The starting design is an antibody Fv with no reliably modelled position on its target, a DUF1659 domain-containing protein from Lactobacillus iners. All structures and outcomes here are computed predictions that have not been tested by experiment.

Target sequence: MKMKTKTVSQKVEYIFINPKYDEGEKVFTFKNLKPDADYASVVNVGKAIAKLHKGDSFKNATLIQSNEIIAE

Starting design: VH: QVQLVQSGAEVKKPGASVKVSCKASGYSFIYTFMNWMRQAPGQGLEWMGWILPYNGNTKYADKFQGRVTFTLDTSISTAYMELSRLRSDDTAVYYCARGPGKRLWRLVYWGQGTLVTVSS VL: DVVMTQSPLSLPVTLGQPASISCRSSQSLVDSKGTNRLHWYLQKPGQSPQLLIYKASNRDSGVPDRFSGSGSGTDFTLKISRVEAEDVGVYYCMQGLDDTITFGQGTKLEIK

Backbone model:
């Protein structure tokens, strides 16, 4: 029996460091990220968001996928 | 666990500069703010600023802006505080301090302190 | 800059009696989410400062329940319901509203 996965949704969480945030960081979520998104472009968006908010340091983008496990 | 070990005591003349080191051990060096404080003899705590090792960003307290510089050597997990144009009222114990996470206000780990004496 | 003012600066207290320390800021310490960014530290003799109360009223882990914090905006109070010998030291309020820290002048608590 073969098992396969199918991505049913994808989102990215952008994480920014700034001491003004109570926990020292803020998470900004983009839902419905296309499955074929170029990872360099995803990172560049995070860097651009940080430039719009004084004092923010872009830490990383975290990709979160929901996958369906399918038995053949 | 985080330990912060500072460089030894210094005696300086007015007008000179001092550079205090703070070596961190532990895995959280680059993502946690490193704060610098001082405490003059018989006086309260005074915050000097912070540096974020991740990207070198700094914030200096207004009182010290223009005289203090925070730097890093991330290869040895060490932060530095340099104070220039020293005067006698800069005599104090200087501390580095940080928390276990990214919360600036939660200062759990403190260096042992570095006495800097400024006298003619 | 935010100015933090404590009173009293010297607080002699009889063992077993209550103590109260006031802290006032030059501007509101309420952040955009409604959180009071005011904290209390104790520096016992010969020791590093230790966190007692965070966000005005929350006791840090291991802090005895005889310590309590209250207030909001610009006026805050630390209370000790029954002072014990181990409570001797200098108490600081500390603001962390934005990207800076400011300590109050300190309140020296002594047993009289």
């Amino acid at each position: 029996m073969k098992m396969k996965t199918k991505t049913v949704s994808q989102k990215v969480e952008y994480i920014f460091i700034n001491p003004k945030y109570d926990e020292g960081e803020k998470v900004f979520t983009f839902k419905n990220l296309k499955p074929d998104a170029d990872y360099a472009s995803v990172v560049n968006v995070g860097k651009a968001i940080a430039k719009l908010h004084k004092g923010d340091s872009f830490k990383n983008a975290t990709l979160i996928q929901s996958n369906e496990i399918i038995a053949e | 666990q985080v330990q912060l070990v500072q460089s030894g005591a210094e005696v300086k003349k007015p007008g000179a500069s001092v550079k205090v080191s703070c070596k961190a051990s532990g895995y959280s060096f680059i993502y946690t703010f490193m704060n610098w404080m001082r405490q003059a003899p018989g006086q309260g705590l005074e915050w000097m600023g912070w540096i974020l090792p991740y990207n070198g960003n700094t914030k200096y307290a207004d009182k010290f802006q223009g005289r203090v510089t925070f730097t890093l050597d991330t290869s040895i997990s060490t932060a530095y505080m340099e104070l220039s144009r020293l005067r006698s009222d800069d005599t104090a114990v200087y501390y580095c301090a940080r928390g276990p996470g990214k919360r600036l206000w939660r200062l759990v780990y403190w260096g042992q302190g570095t006495l800097v004496t400024v006298s003619s | 800059d935010v100015v933090m003012t404590q009173s009293p600066l010297s607080l002699p207290v009889t063992l077993g009696q209550p103590a109260s320390i006031s802290c006032r800021s030059s501007q509101s310490l309420v952040d955009s989410k409604g959180t009071n960014r005011l904290h209390w530290y104790l520096q016992k003799p010969g020791q590093s400062p230790q966190l007692l109360i965070y966000k005005a009223s929350n006791r840090d882990s291991g802090v005895p329940d005889r310590f309590s914090g209250s207030g909001s905006g610009t006026d805050f109070t630390l209370k000790i319901s029954r002072v014990e010998a181990e409570d001797v030291g200098v108490y600081y309020c500390m603001q962390g509203l934005d990207d800076t820290i400011t300590f109050g002048q300190g309140t020296k608590l002594e047993i009289k």

HC and LC mark the antibody's heavy and light chains, each numbered sequentially rather than by an antibody scheme. Each design is compared with its parent, the best design so far.

Problem: Does HC F33→L reduce binding to the target?

Solution: No, predicted binding holds. This CDR-H1 side chain loses its ring but stays hydrophobic. Neither version settles convincingly on the target, and the parent stays.

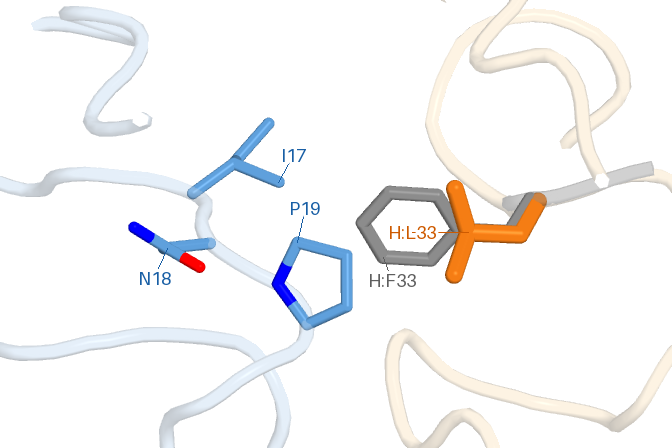
HC F33→L beside target I17, N18 and P19, with the old side chain gray, the new one orange and target residues blue. The close-ups each come from a single predicted structure, whose polar contacts are dashed; the discussion ignores those that don't recur across predictions.

Problem: Is LC T35→L likely to strengthen binding?

Solution: No, it is predicted to be neutral. A small hydroxyl-bearing residue in CDR-L1 becomes larger and nonpolar, with placement still uncertain. The change is dropped.

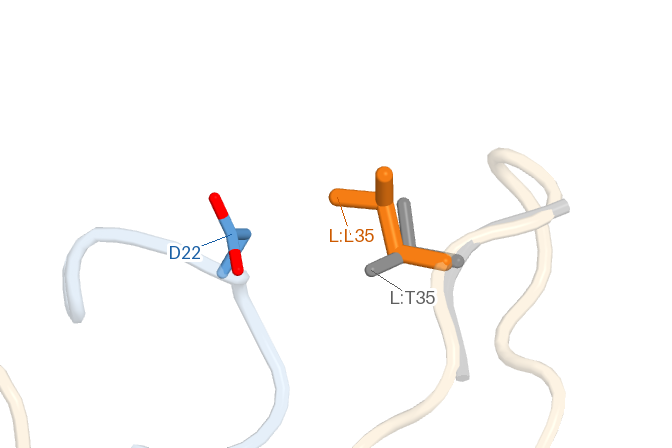
LC T35→L with target D22.

Problem: Do HC Y31→F and HC F33→D together give the target a stronger partner?

Solution: No, a weaker one is predicted, so neither is kept. CDR-H1 loses a hydroxyl and trades a ring for a charge. Lost hydrophobic surface may matter, but there are no dependable contacts to confirm it.

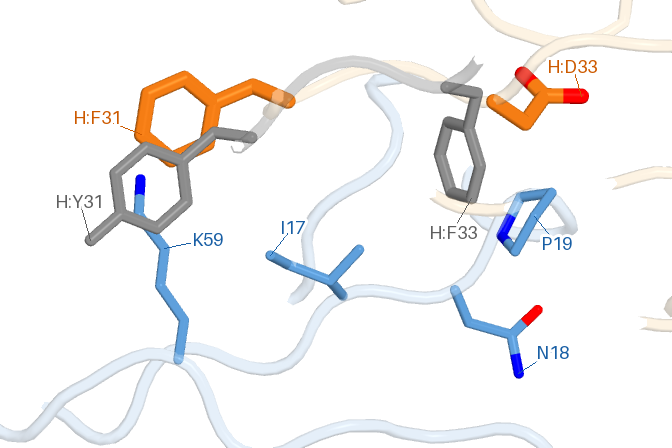
HC Y31→F and HC F33→D with target I17, N18, P19 and K59.

Problem: How does HC R103→K affect recognition of the target?

Solution: Modelled recognition looks essentially the same. CDR-H3 keeps its positive charge, the complex remains ill defined, and the parent stands.

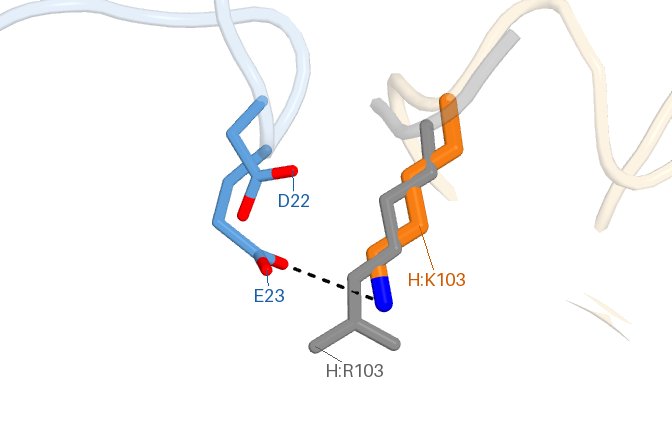
HC R103→K with target D22 and E23.

Problem: Does HC Y31→D reduce binding?

Solution: No, binding is expected to hold. An acid replaces an aromatic residue in CDR-H1 without resolving where the antibody sits. Tyrosine stays.

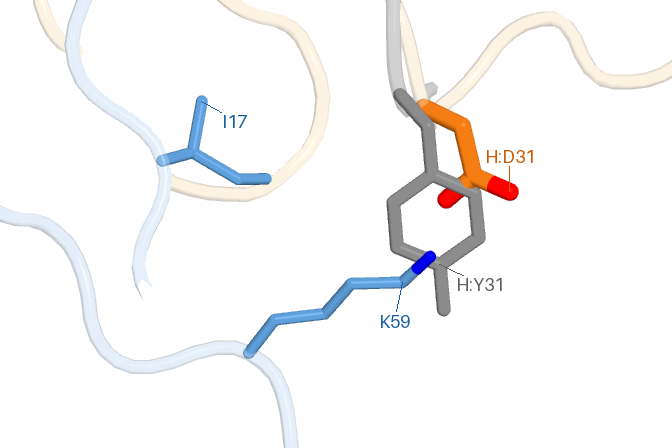
HC Y31→D with target I17 and K59.

Problem: Is LC R37→N likely to strengthen binding?

Solution: No, it weakens predicted binding and is discarded. CDR-L1 may need arginine's charge or reach, though neither structure is certain enough to show why.

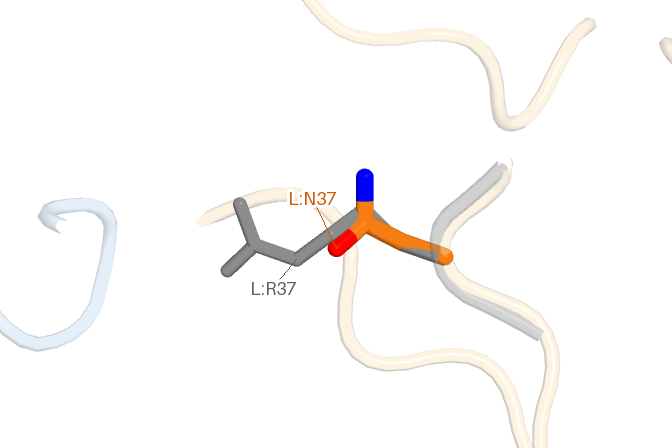
LC R37→N, with the parent overlaid on the new pose and no target residue near enough to draw.

Problem: Do HC L104→V and LC D98→E make a stronger partner than the parent?

Solution: No, an equivalent one is predicted. Contacts can now be read: HC V104 in CDR-H3 rests against target P19, while LC E98 in CDR-L3 grazes target P19 and K20. They bring no evident advantage, and neither change is kept.

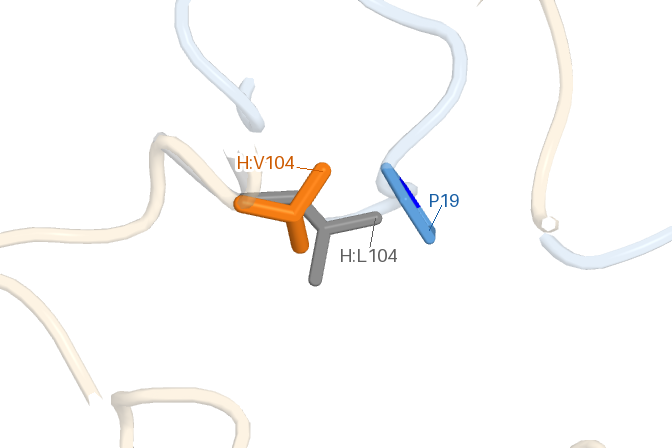
HC L104→V with target P19.

Problem: What does HC Y54→L do to recognition?

Solution: Predicted recognition improves, and this design becomes the parent. Where the tyrosine version has no clear placement, leucine in CDR-H2 lightly brushes target I17, S57, F58 and K59. Such faint contact hardly explains the gain, but removing the bulky ring may let the antibody settle against these strands.

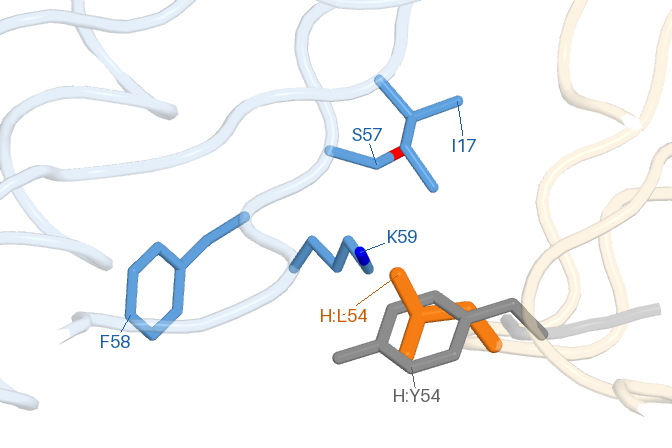
HC Y54→L with target I17, S57, F58 and K59.

Problem: Does LC D31→N reduce binding?

Solution: No, it increases predicted binding and is carried forward. The CDR-L1 aspartate sits close to target D22, another negative charge. Asparagine, similar in size but neutral, hydrogen-bonds to it, plausibly turning repulsion into attraction.

Nearby, LC T35 gains a hydrogen bond and packing with target D22, and LC R37 gains a hydrogen bond to the backbone of target P19. The gains apparently outweigh the loss of HC L52's packing against target I17 and LC K55's salt bridge to target D22.

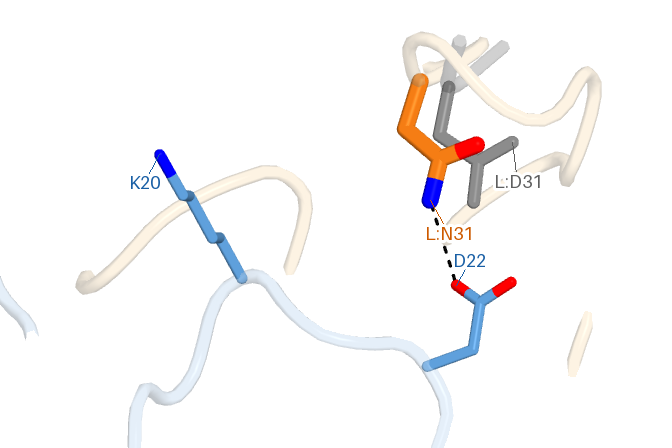
LC D31→N with target K20 and D22.

Problem: Are HC T32→H and LC T35→I likely to strengthen binding?

Solution: No, the pair is predicted to weaken it and is dropped. HC position 32, in CDR-H1, makes no consistent target contact either way. LC T35 hydrogen-bonds to and lies against target D22, whereas isoleucine, lacking a hydroxyl, only skims it. HC N57 also loses a hydrogen bond to target S57, and HC K102 its packing against target K59. The missing hydroxyl is a plausible cause, but the two changes are not tested separately.

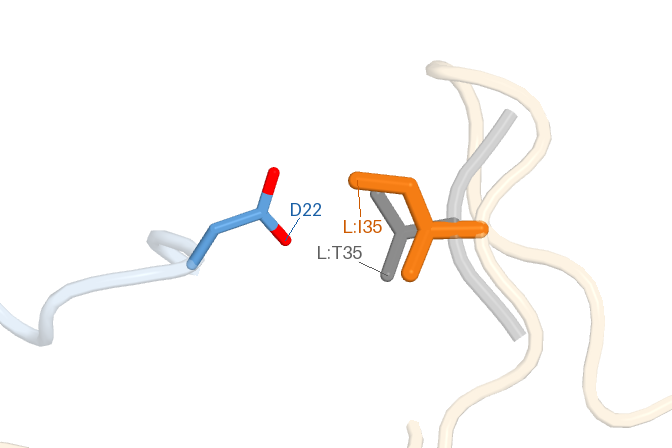
LC T35→I with target D22.

Problem: Does LC K55→Y give the target a stronger partner?

Solution: No, the prediction is an equivalent one, so lysine stays. Both CDR-L2 side chains lean on target D22. Tyrosine gives up the salt bridge to target E23 but hydrogen-bonds to the backbone of target D22, perhaps an even trade.

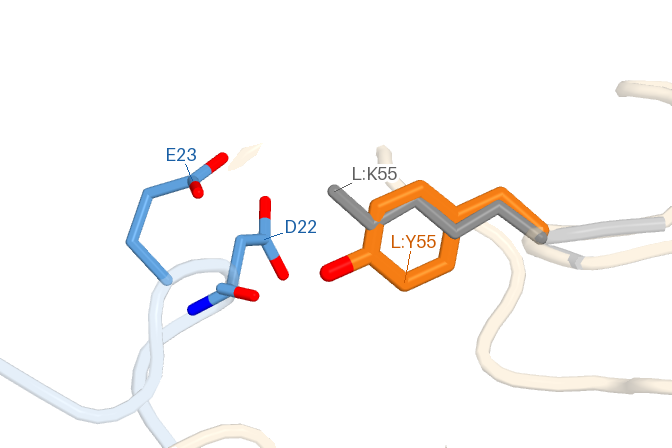
LC K55→Y with target D22 and E23.

Problem: How does recognition respond to HC L104→M?

Solution: Computed recognition is about the same. Methionine covers target P19 as leucine does, suggesting that either hydrophobic shape serves. Added packing between LC R37 and target K20 brings no clear benefit, and the parent stands.

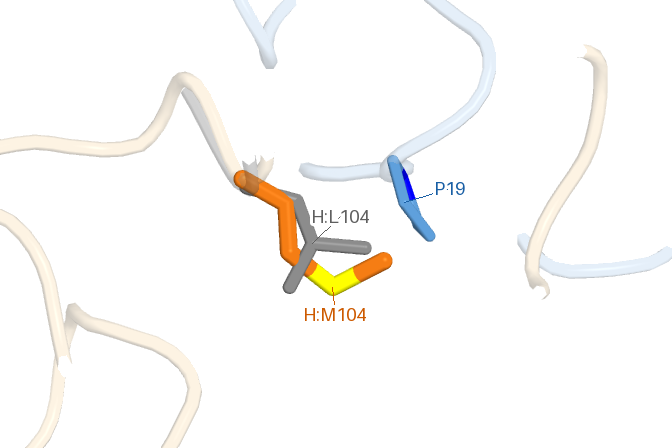
HC L104→M with target P19.

Problem: Does HC L52→W reduce binding?

Solution: Yes, predicted binding falls sharply, and leucine stays. This CDR-H2 leucine only just reaches target I17 and S57, while tryptophan presses against both. Added contact does not itself explain the loss. The large ring may crowd the strands and disturb the fit elsewhere.

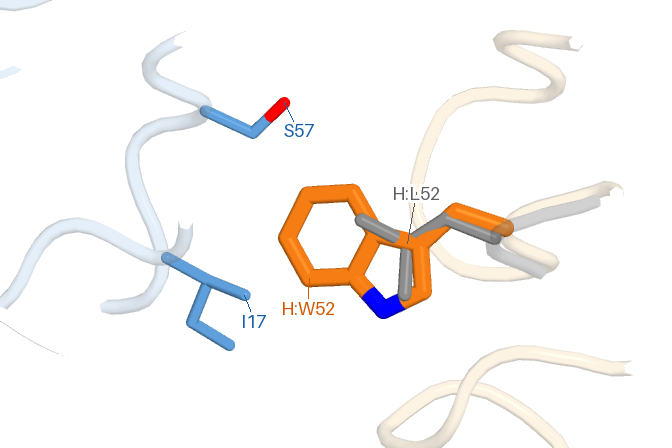
HC L52→W with target I17 and S57.

Problem: Is HC R103→K likely to strengthen binding in the current parent?

Solution: No, it is again predicted to be neutral and is not kept. Lysine reproduces arginine's packing and salt bridge with target E23, which probably makes the two interchangeable.

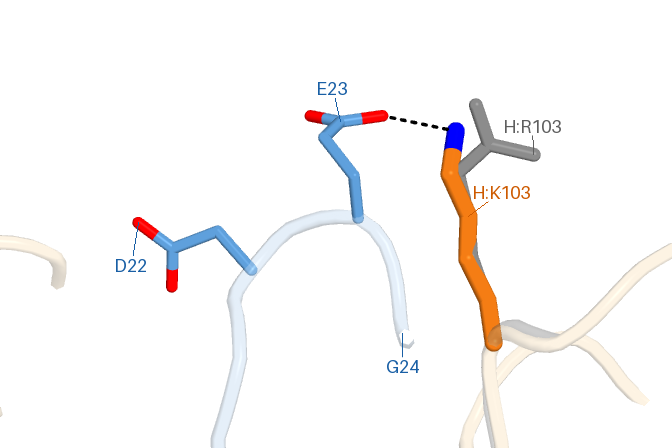
HC R103→K with target D22, E23 and G24.

Problem: Do HC K102→A and HC R103→A together make a stronger partner?

Solution: Yes, a stronger one is predicted, and both are carried forward. In CDR-H3, HC K102 lies against target I17, G24, E25 and K59, bringing two positively charged lysines close together. Alanine keeps the first three contacts without that pairing.

HC A103 gives up the salt bridge to target E23 but still nestles against it, and their backbones now share a hydrogen bond. HC W105 also gains one to the backbone of target D22. Less repulsion and a closer-fitting loop may both help, though neither change can be credited alone.

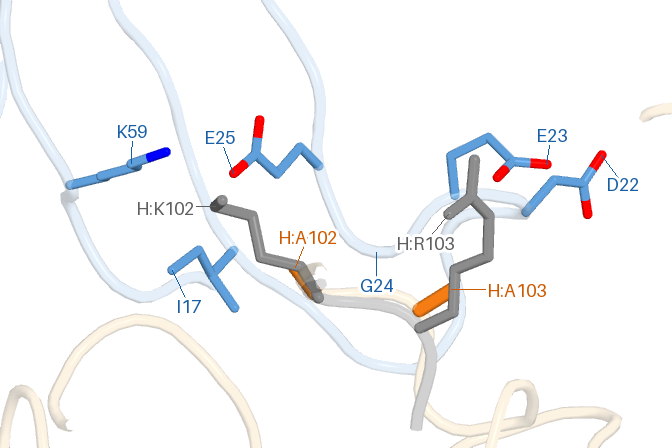
HC K102→A and HC R103→A with target I17, D22, E23, G24, E25 and K59.

Problem: What effect does HC F33→L have on recognition in this parent?

Solution: Predicted recognition is essentially unchanged, and phenylalanine stays. Its ring meets target I17 and P19, while leucine reaches only the proline. HC A102 also loses its packing against target I17 and E25, and HC A103 its backbone hydrogen bond. The contacts do not explain why these losses are tolerated.

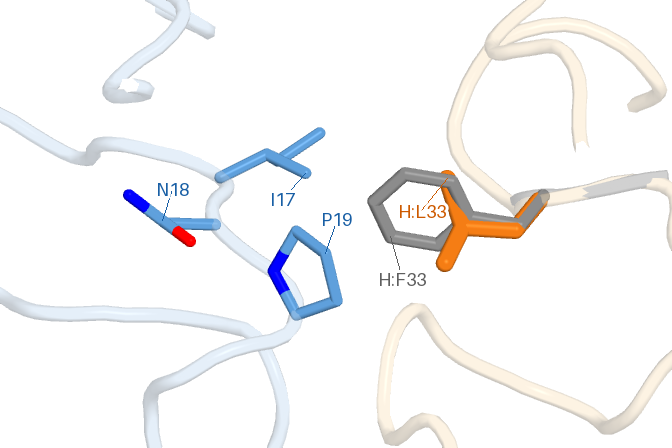
HC F33→L with target I17, N18 and P19.

The best design overall carries HC Y54→L, LC D31→N, HC K102→A and HC R103→A. It is predicted to bind far better than the start, with moderate confidence in the modelled interface.

Final design: VH: QVQLVQSGAEVKKPGASVKVSCKASGYSFIYTFMNWMRQAPGQGLEWMGWILPLNGNTKYADKFQGRVTFTLDTSISTAYMELSRLRSDDTAVYYCARGPGAALWRLVYWGQGTLVTVSS VL: DVVMTQSPLSLPVTLGQPASISCRSSQSLVNSKGTNRLHWYLQKPGQSPQLLIYKASNRDSGVPDRFSGSGSGTDFTLKISRVEAEDVGVYYCMQGLDDTITFGQGTKLEIK

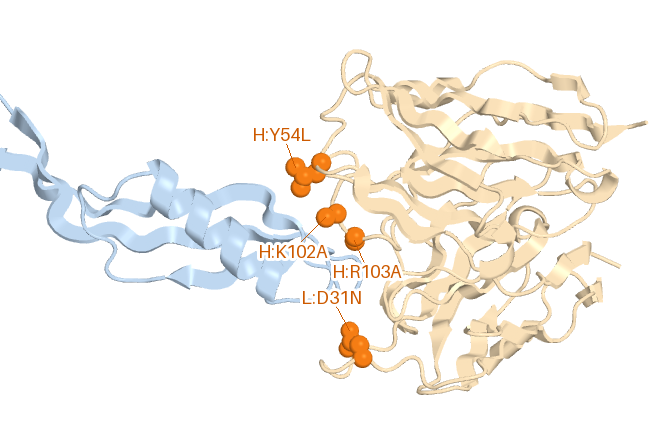
The whole final complex, with the target pale blue, the antibody pale orange and side chains that differ from the start as orange spheres.

The predictions favor a binder that grips the target's loop from N18 to G24 and the neighboring strands. Target I17 and P19 suit nonpolar surfaces: HC Y31, F33 and A102 meet the isoleucine, while HC F33, W50 and L104 meet the proline, joined by LC D99. Leucine at HC 33 and methionine at HC 104 are tolerated.

Acidic target D22 and E23 suit hydrogen-bond donors and positive charges. Neutral, polar LC N31 and T35 bond to target D22, while LC R37 and K55 form salt bridges to target D22 and E23 respectively. Small residues at HC 102 and 103 are favored as a pair, with HC A103, HC W105 and LC R37 bonding to the loop's backbone. Along the strands, HC N55 hydrogen-bonds to target S57, and leucine is favored at HC 52 and 54.

The predictions argue against bulky rings at those two leucine positions, an acid facing target D22, and trading LC R37 for a short neutral residue. Less certainly, since the evidence comes from paired changes, they disfavor a positive charge beside target K59 and losing the LC T35 hydroxyl once it bonds to target D22.